The antibody Fv covered a patch of a Bacillota YgjP-like metallopeptidase domain-containing protein made up of a lysine- and arginine-rich helix, the loop and strand following it, a neighbouring turn and the end of another helix. All structures and effects on binding described here were inferred by computation, and none was observed experimentally.

Target sequence: MHNYTLIRSKRRTISLRIAQNCDVIVRAPLFCSKITIDKFVADHESWIEKHIKIKKNEPSIEELTKEQIKCLKIKAKKELTEKTRIYSEKIGLYPAYVKITSASRRFGSCTQKNGICYSYRLMLYPEKAIDYVVVHELCHLKHKNHQKPFYDLVKMHMPDYKQRDKLLKTATRIP

Starting antibody: VH: QVQLQQPGTDLVKPGASVKLSCKASGYNLTNSYIHWVKQRPGQGLEWIGNIQLDTGDTNQNEKFKNKATLTVDKSSSTAYMHLSSLTSEDSAVYYCAIARFTLAYWGQGTTLTVSS VL: DIVMTQSQKFMSTSVGDRVSVTCKASQNIDDLVAWYQQKPGQSPKALIYSVDLRESGVPDRFTGSGSGTDFTLTISDVQSEDLTEYFCEQIDDDSVTFGGGTKLEIK

The predicted pose of the binder on its target:
Amino acid sequence: MHNYTLIRSKRRTISLRIAQNCDVIVRAPLFCSKITIDKFVADHESWIEKHIKIKKNEPSIEELTKEQIKCLKIKAKKELTEKTRIYSEKIGLYPAYVKITSASRRFGSCTQKNGICYSYRLMLYPEKAIDYVVVHELCHLKHKNHQKPFYDLVKMHMPDYKQRDKLLKTATRIP
Amino acid sequence: QVQLQQPGTDLVKPGASVKLSCKASGYNLTNSYIHWVKQRPGQGLEWIGNIQLDTGDTNQNEKFKNKATLTVDKSSSTAYMHLSSLTSEDSAVYYCAIARFTLAYWGQGTTLTVSS
Amino acid sequence: DIVMTQSQKFMSTSVGDRVSVTCKASQNIDDLVAWYQQKPGQSPKALIYSVDLRESGVPDRFTGSGSGTDFTLTISDVQSEDLTEYFCEQIDDDSVTFGGGTKLEIK
Repeated sequence: MHNYTLIRSKRRTISLRIAQNCDVIVRAPLFCSKITIDKFVADHESWIEKHIKIKKNEPSIEELTKEQIKCLKIKAKKELTEKTRIYSEKIGLYPAYVKITSASRRFGSCTQKNGICYSYRLMLYPEKAIDYVVVHELCHLKHKNHQKPFYDLVKMHMPDYKQRDKLLKTATRIP
Repeated sequence: QVQLQQPGTDLVKPGASVKLSCKASGYNLTNSYIHWVKQRPGQGLEWIGNIQLDTGDTNQNEKFKNKATLTVDKSSSTAYMHLSSLTSEDSAVYYCAIARFTLAYWGQGTTLTVSS
Repeated sequence: DIVMTQSQKFMSTSVGDRVSVTCKASQNIDDLVAWYQQKPGQSPKALIYSVDLRESGVPDRFTGSGSGTDFTLTISDVQSEDLTEYFCEQIDDDSVTFGGGTKLEIK
């Protein structure tokens, strides 16, 4: 049985949610009995355990100050541009420019005009994952989709790319 | 290394047309864009547009849409810029360039003189 | 629609001095700013990109700085070969825009 935070309000139903910090939050009607709420939580224990595991694998919600973000952007510009130059020489594909962004939903992108963009948040991940994102975006200079020829090119230059991709989905953020 | 070869000069009459060339050679030109830049005497640099060597896809400054037409010969890695209805305002040096992290490779420029 | 303005068309300096060339963008352009040197009769040469990243082979005396809309190229210990013209530049997917240029001359 999981501990939970109970919030009573004017509502008709019991709802169950997993917060970003993995707290179990239950919203219930004002007059719903504690026994009924406890039974509802117990009946959904399997769901709770599954979704806590999912939330633990999402990027941590660690508050970054403006100064920390500024430092990450400076580091990202220097390191990601240099990594891009190194891999560009190895692969033979060259971007028109490299830009650092504040994107939160993706780590990199490649524009139709061969610009490559990286989120500064990428610097919070292990180096093997960072290198995969760099190779991934460079391969988009040749293939603007995620079809088999694209992944064949990625695999040619980075055979372990699937393992590295998992690091982006499972790694704990590094402050 | 990348090299961009342009003819040194061209002399044309007002009202005529001219086709300027930029031949790219060197390592790994796949998916490269050739940029075209105009510079009048005593004036700054003006971007005209670009064209992808492999596909012929273009992007062009609105100012030049009725003046310049960009094409490519894929087999020779040569970009062309056709300038029409020439006036004295078109007398300039025309550069081509390739971007690799910045506009790092430039041709030597073609000096176009429009004179009667 | 982005305009890059170099408000000083000419600047006087001496060999050994420190000089700063400024460039102002009409709107925030992130860090997609480059600086080019152009000697008479020659093509532009890239010096600095992404505000402060130096191109290979460019001497350490060339440094870039700035953010948002205000950018600076600084030349420390000016050499005689540095007495020429400098352009700032912005690139994005839609366009490339150059500043009007700043010529460094002997004081």

Numbering runs sequentially along each chain, without antibody-specific conventions. Antibody residues are marked heavy or light, and unmarked residues are the target's. Each trial was compared with the parent, the best design up to that point. Mutations came in groups, so individual contributions could only be inferred.

Trial 1 combined heavy F101->L with light D31->Y and L53->V. In CDR-H3, heavy F101 had nestled among T81, T84, R85, P95 and V98, hydrogen-bonding backbone to backbone with P95. Light D31 had formed a salt bridge with K77, and light L53 had rested on T81. The variant was a much poorer predicted binder. Heavy L101 touched only Y97, light Y31 lay against K77 and I100 without the charge pairing, and light V53 left T81. The smaller side chains probably left the helix poorly covered.

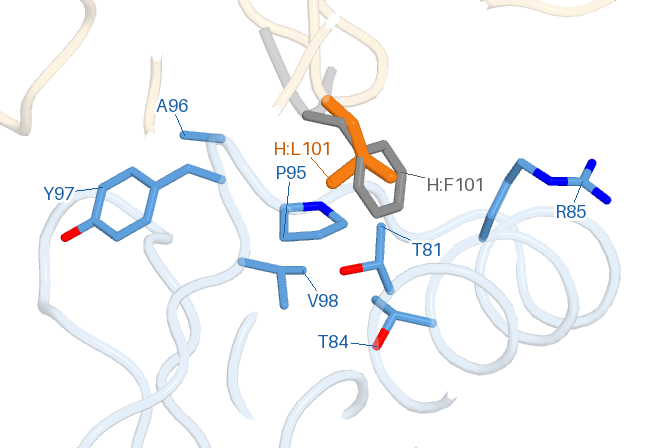
Heavy F101->L near T81, R85, P95 and Y97, with the old side chain gray, the new one orange and target residues blue. Only one of the repeated predictions is pictured each time, with dashes for its possible hydrogen bonds; the text goes by what most predictions agree on, which may be fewer bonds.

Trial 2 made light D52->N, L53->D and D93->G. The first two positions had contacted K77 and T81 from CDR-L2, while light D93, in CDR-L3, had hydrogen-bonded to Y97 and T111 and leaned on K113. This design was predicted to bind far more weakly. It could not be placed reliably, so the loss of a salt bridge and side-chain hydrogen bonds was only a plausible explanation.

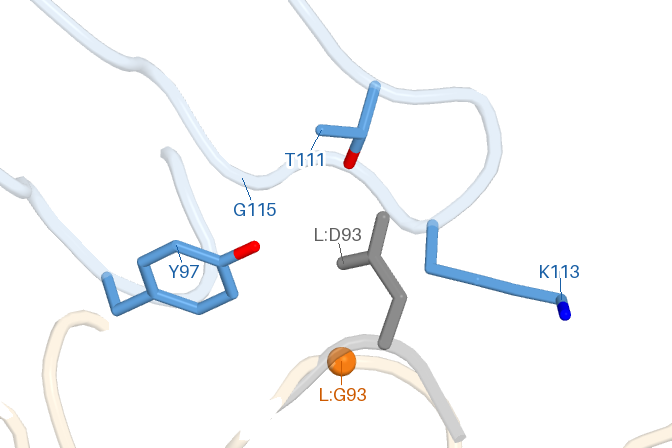
Light D93->G with Y97, T111 and K113, the variant overlaid on the parent's pose.

Trial 3 introduced heavy N31->D and Y33->R with light S50->P. In CDR-H1, heavy N31 had hydrogen-bonded to N114 and L141, and heavy Y33 had bonded to the Q112 backbone while lying against K113. The light S50 backbone had bonded to K77. Predicted binding was weaker. The pose shifted: heavy D31 paired with K142 and light P50 kept its bond, but heavy R33 found no stable partner. Arginine was probably ill suited to a spot beside a lysine.

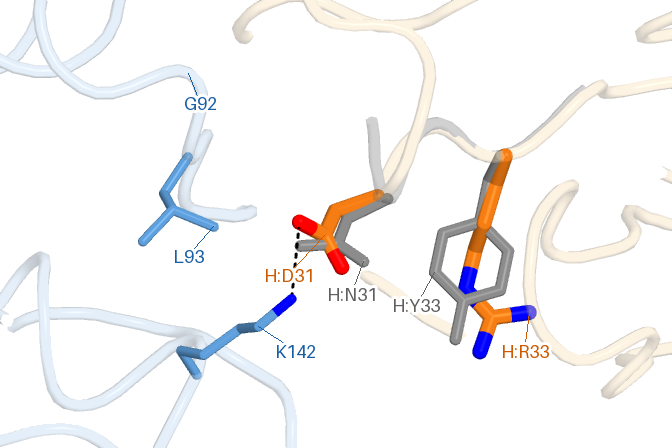
Heavy N31->D and Y33->R with G92, L93 and K142, the parent overlaid on the variant's pose.

Trial 4 tested heavy N28->T, Y33->N and T102->W, at positions that had touched G92, held Q112 and K113, and grazed A96, respectively. The result was a far poorer predicted binder. Heavy T28 and N33 made no lasting contact, and the tryptophan still only grazed A96. Asparagine was likely too short to replace the tyrosine ring.

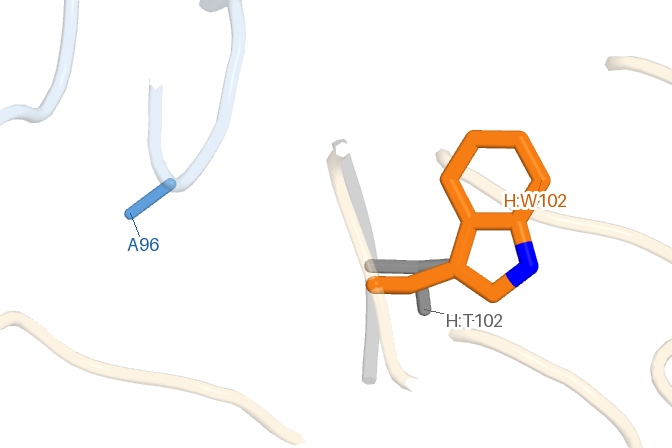
Heavy T102->W beside A96.

In trial 5, heavy R100->L and F101->I accompanied light D52->I, replacing the arginine against Y94, the ring between helix and loop, and a partner of K77. The variant was predicted to bind much more weakly. Heavy L100 still met Y94, but heavy I101 lost T84 and P95, and light I52 touched K77 without balancing its charge. A branched aliphatic side chain apparently could not fill the ring's space.

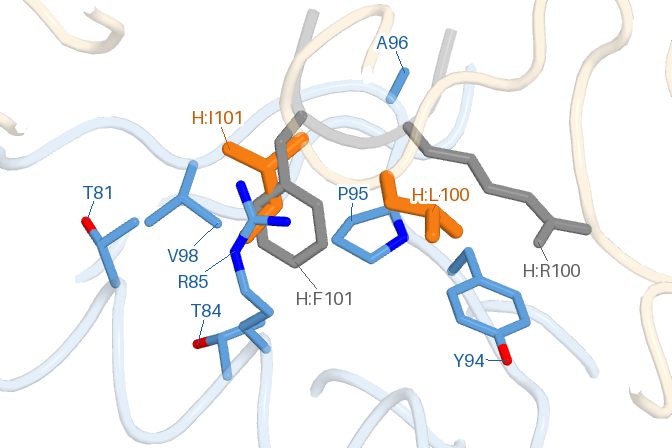
Heavy F101->I and R100->L among T81, R85, Y94, P95 and V98.

Trial 6 joined heavy N28->L and F101->I to light D30->Q and D93->Y. These affected the G92 contact, the ring's pocket, the salt bridge from light D30 to K99, and the bonds to Y97 and T111. Predicted binding fell sharply. No trustworthy pose emerged to show which loss mattered.

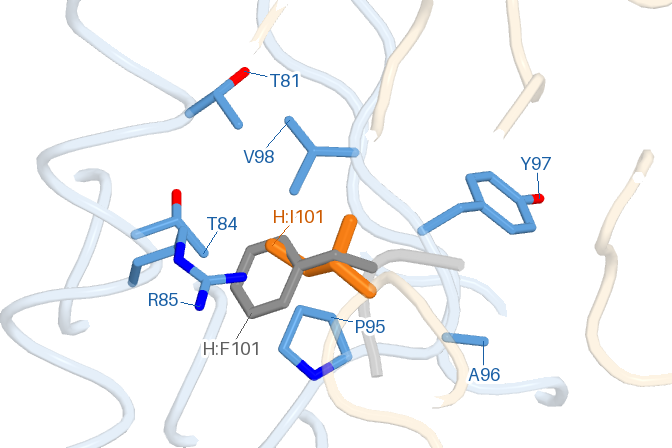
Heavy F101->I with T81, T84, R85, P95 and V98.

Trial 7 comprised heavy A99->T and light D31->W, Y49->L and L53->P. The alanine had sat against A96 and the aspartate had paired with K77. The other two had rested on T81, with the framework residue light Y49 also hydrogen-bonding to R85. This was a much poorer predicted binder, and its placement was too uncertain to interpret. Disturbing so much of the contact with the helix may have been responsible.

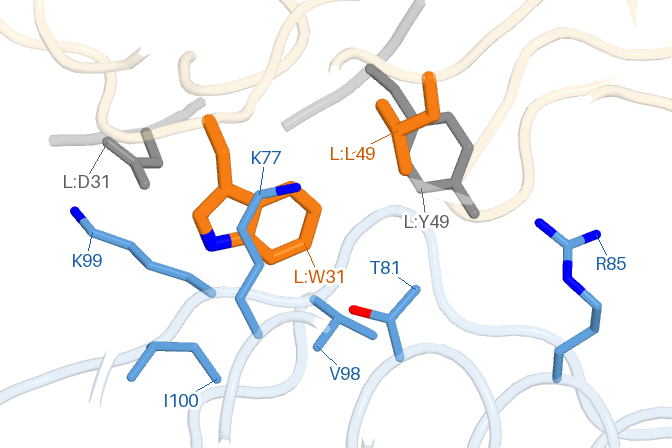
Light D31->W and Y49->L near K77, T81 and R85.

Trial 8 made light L32->V, L53->F and D92->N. Light L32 had lain against Y97 and K99, light L53 had touched T81, and light D92 had brushed Y97. The design was predicted to bind more tightly and became the parent. Light F53 spread across K78, T81 and E82, while the other two positions kept their contacts. The ring probably helped by covering the nonpolar stems of these helix side chains, although light D31 traded its K77 salt bridge for simple packing.

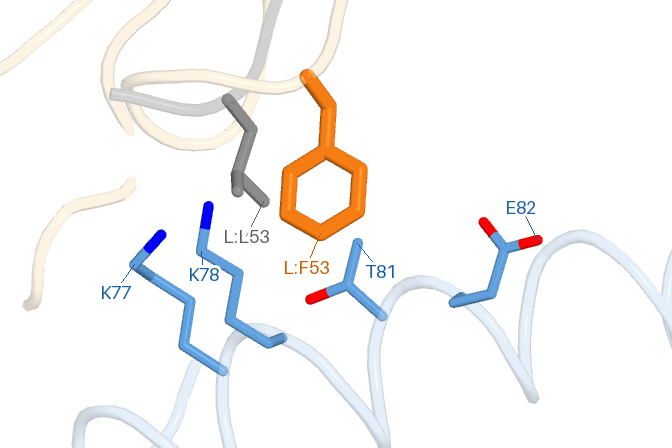
Light L53->F with K78, T81 and E82.

Trial 9 tried light D30->W, Y49->D and S50->M. The old residues had paired with K99, skimmed T81 and R85, and bonded to K77, respectively. The variant was predicted to bind far more weakly. Light D49 gained a salt bridge with R85 and light M50 reached T81 and V98, but light W30 merely lay against K99. Losing that charge pair, or crowding the helix, may have outweighed the gains.

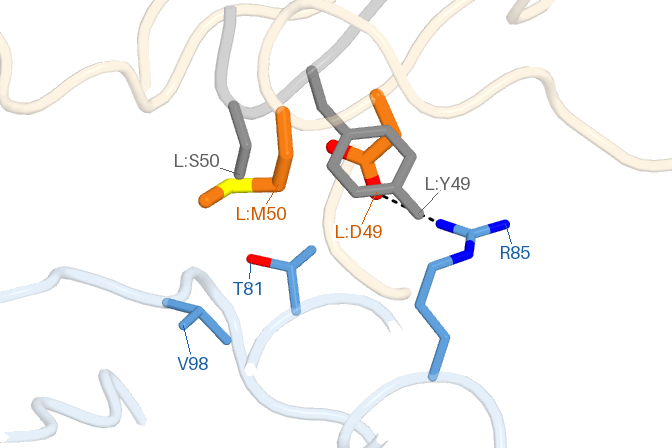
Light S50->M and Y49->D with T81, R85 and V98.

Trial 10 brought together heavy N31->Y, Y33->W, I34->L and T102->G. Heavy N31 had bonded to N114 and L141, and heavy Y33 had held Q112 and K113. Heavy I34 had no regular partner, and heavy T102 scarcely reached A96. This better predicted binder was carried forward. Heavy Y31 lay against K142 and kept the backbone bond to N114, while heavy W33 kept the Q112 bond and covered Q112 through N114. Heavy G102 formed a backbone bond with A96, perhaps because shedding the side chain let the loops approach.

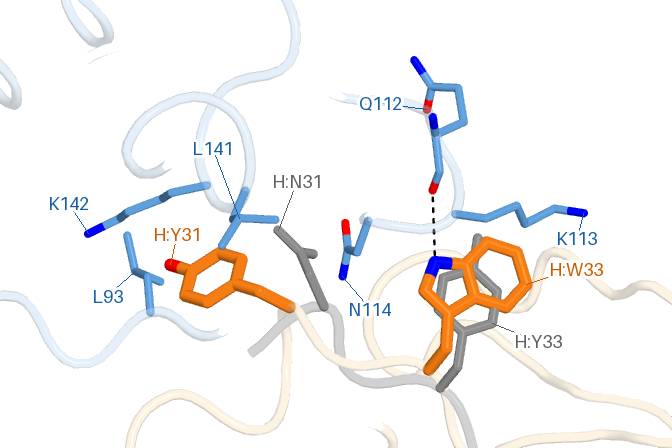
Heavy Y33->W and N31->Y with Q112, K113, N114 and K142.

Trial 11 made heavy S32->N, W33->Y and D54->R. The serine had grazed N114, the tryptophan had covered the turn around K113, and the aspartate had no consistent contact. The design was predicted to bind more tightly and replaced the parent. Heavy N32 hydrogen-bonded to the Y94 backbone, a likely source of the gain, and the restored tyrosine still held the turn. Contacts revealed no role for heavy R54.

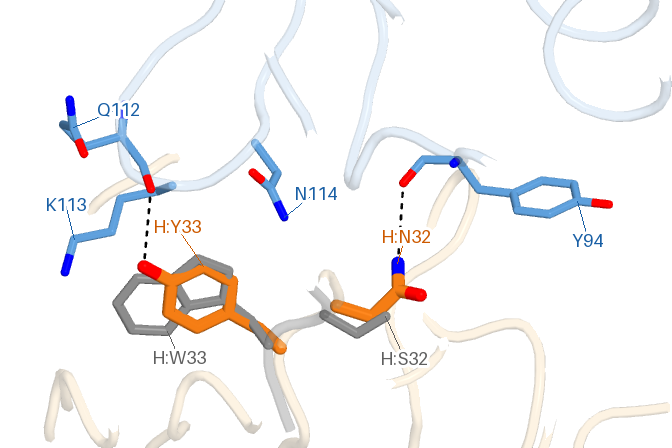
Heavy W33->Y and S32->N with Y94, Q112, K113 and N114.

Trial 12 combined heavy N28->G and N59->P with light Y49->G. These residues had hydrogen-bonded to the G92 backbone, K113 and R85, respectively. A much poorer predicted binder resulted. All those bonds disappeared, though heavy P59 still touched K113, suggesting that the polar side chains had been useful.

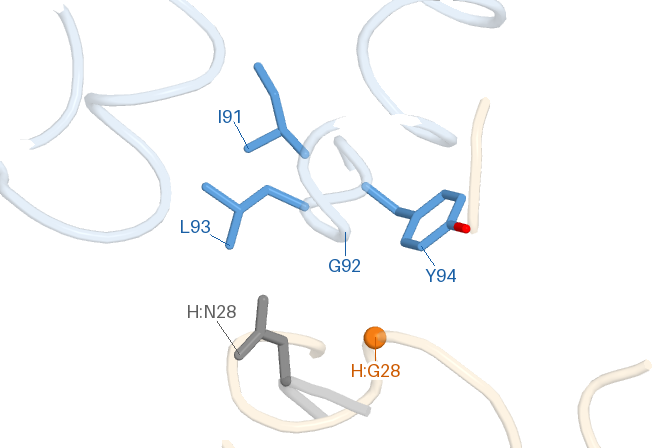
Heavy N28->G near G92, L93 and Y94.

Trial 13 tested heavy Y33->D and A99->V with light D93->Y. Heavy Y33 and light D93 had both contacted K113 and hydrogen-bonded nearby, and heavy A99 had sat against A96. Predicted binding was far weaker. Each replacement only brushed the target. Even an acid did not pair with K113 from heavy position 33, which seemed to need a ring.

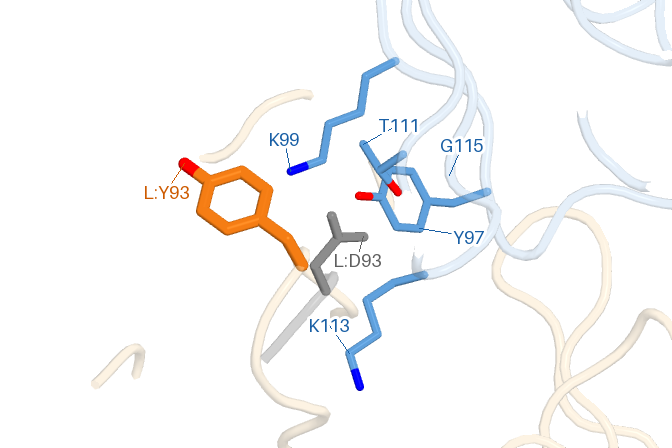
Light D93->Y with Y97, T111 and K113.

Trial 14 introduced heavy F101->W and light N92->Y and D93->E. The phenylalanine's pocket by then included S88 and Y94, light N92 grazed Y97, and light D93 bonded to Y97 and T111. The variant was a poorer predicted binder. Heavy W101 kept the P95 bond but lost S88 and Y94. Both light-chain replacements met K99, with the glutamate leaving T111 and K113. The longer acid and larger ring probably fitted less well.

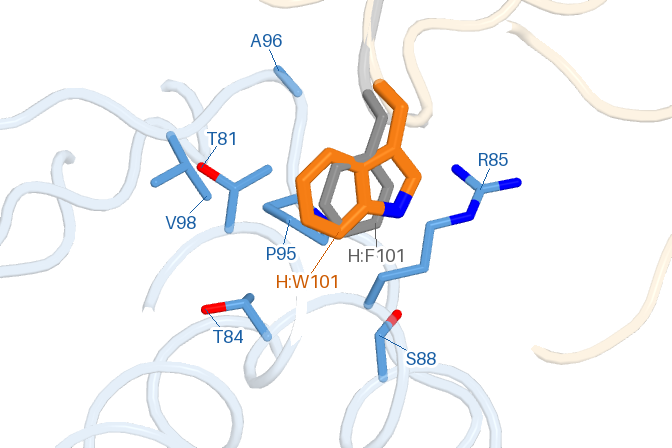
Heavy F101->W among T84, R85, S88, P95 and V98.

Trial 15 made heavy N59->I and light F53->Y and I91->V, whose predecessors had bonded to K113, covered K78, T81 and E82, and rested on Y97. It was predicted to bind more weakly. Light Y53 gained a hydrogen bond to E82 but left K78, and light V91 still met Y97. Heavy I59 could touch K113 but not hydrogen-bond to it, which may have contributed.

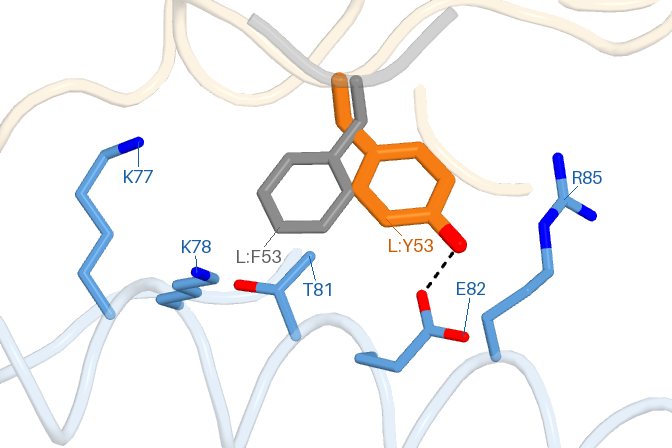
Light F53->Y with K78, T81 and E82.

Trial 16 combined heavy N32->V, N59->Y and G102->T, at positions that had hydrogen-bonded to Y94, K113 and A96. The design was a far poorer predicted binder. Heavy V32 lost contact and the other two only skimmed their partners, so the missing bonds were the likely cause.

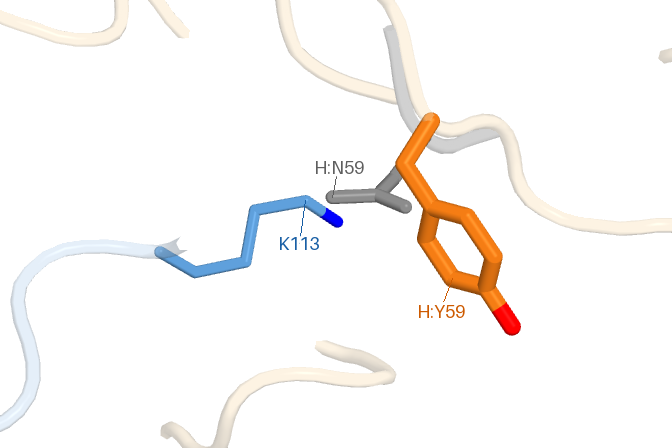
Heavy N59->Y beside K113.

The best design came from trial 11 and was a much better predicted binder than the starting antibody, with a confidently modelled interface. It carried heavy N31->Y, S32->N, I34->L, D54->R and T102->G, and light L32->V, L53->F and D92->N.

Final antibody: VH: QVQLQQPGTDLVKPGASVKLSCKASGYNLTYNYLHWVKQRPGQGLEWIGNIQLRTGDTNQNEKFKNKATLTVDKSSSTAYMHLSSLTSEDSAVYYCAIARFGLAYWGQGTTLTVSS VL: DIVMTQSQKFMSTSVGDRVSVTCKASQNIDDVVAWYQQKPGQSPKALIYSVDFRESGVPDRFTGSGSGTDFTLTISDVQSEDLTEYFCEQINDDSVTFGGGTKLEIK

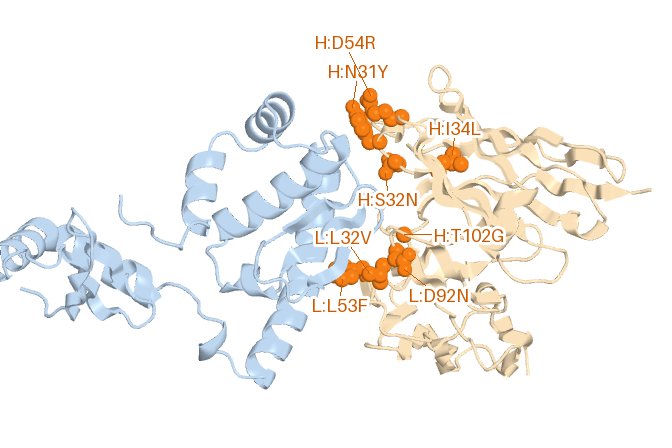
The final complex, with the target pale blue, the antibody pale orange and side chains that differ from the start as orange spheres.

On this target, the predictions favored aromatic rings at well-defined sites: phenylalanine at heavy 101 between helix and loop, phenylalanine at light 53 along the helix, tyrosine or tryptophan at heavy 33 against K113, and tyrosine at heavy 31 by K142. They favored hydrogen bonds to the exposed backbone from G92 to A96, supplied by asparagines at heavy 28 and 32 and glycine at heavy 102, with a small alanine at heavy 99. The basic residues were best met by aspartates at light 30, 31 and 52, asparagine at heavy 59 and tyrosine at light 49, while aspartate at light 93 bridged Y97 and T111.

Although no mutation was tested alone, the predictions argued against aliphatic residues at heavy 101, non-aromatic residues at heavy 33, side chains bulkier than the favored ones near A96, and trading established salt bridges or hydrogen bonds for hydrophobic bulk.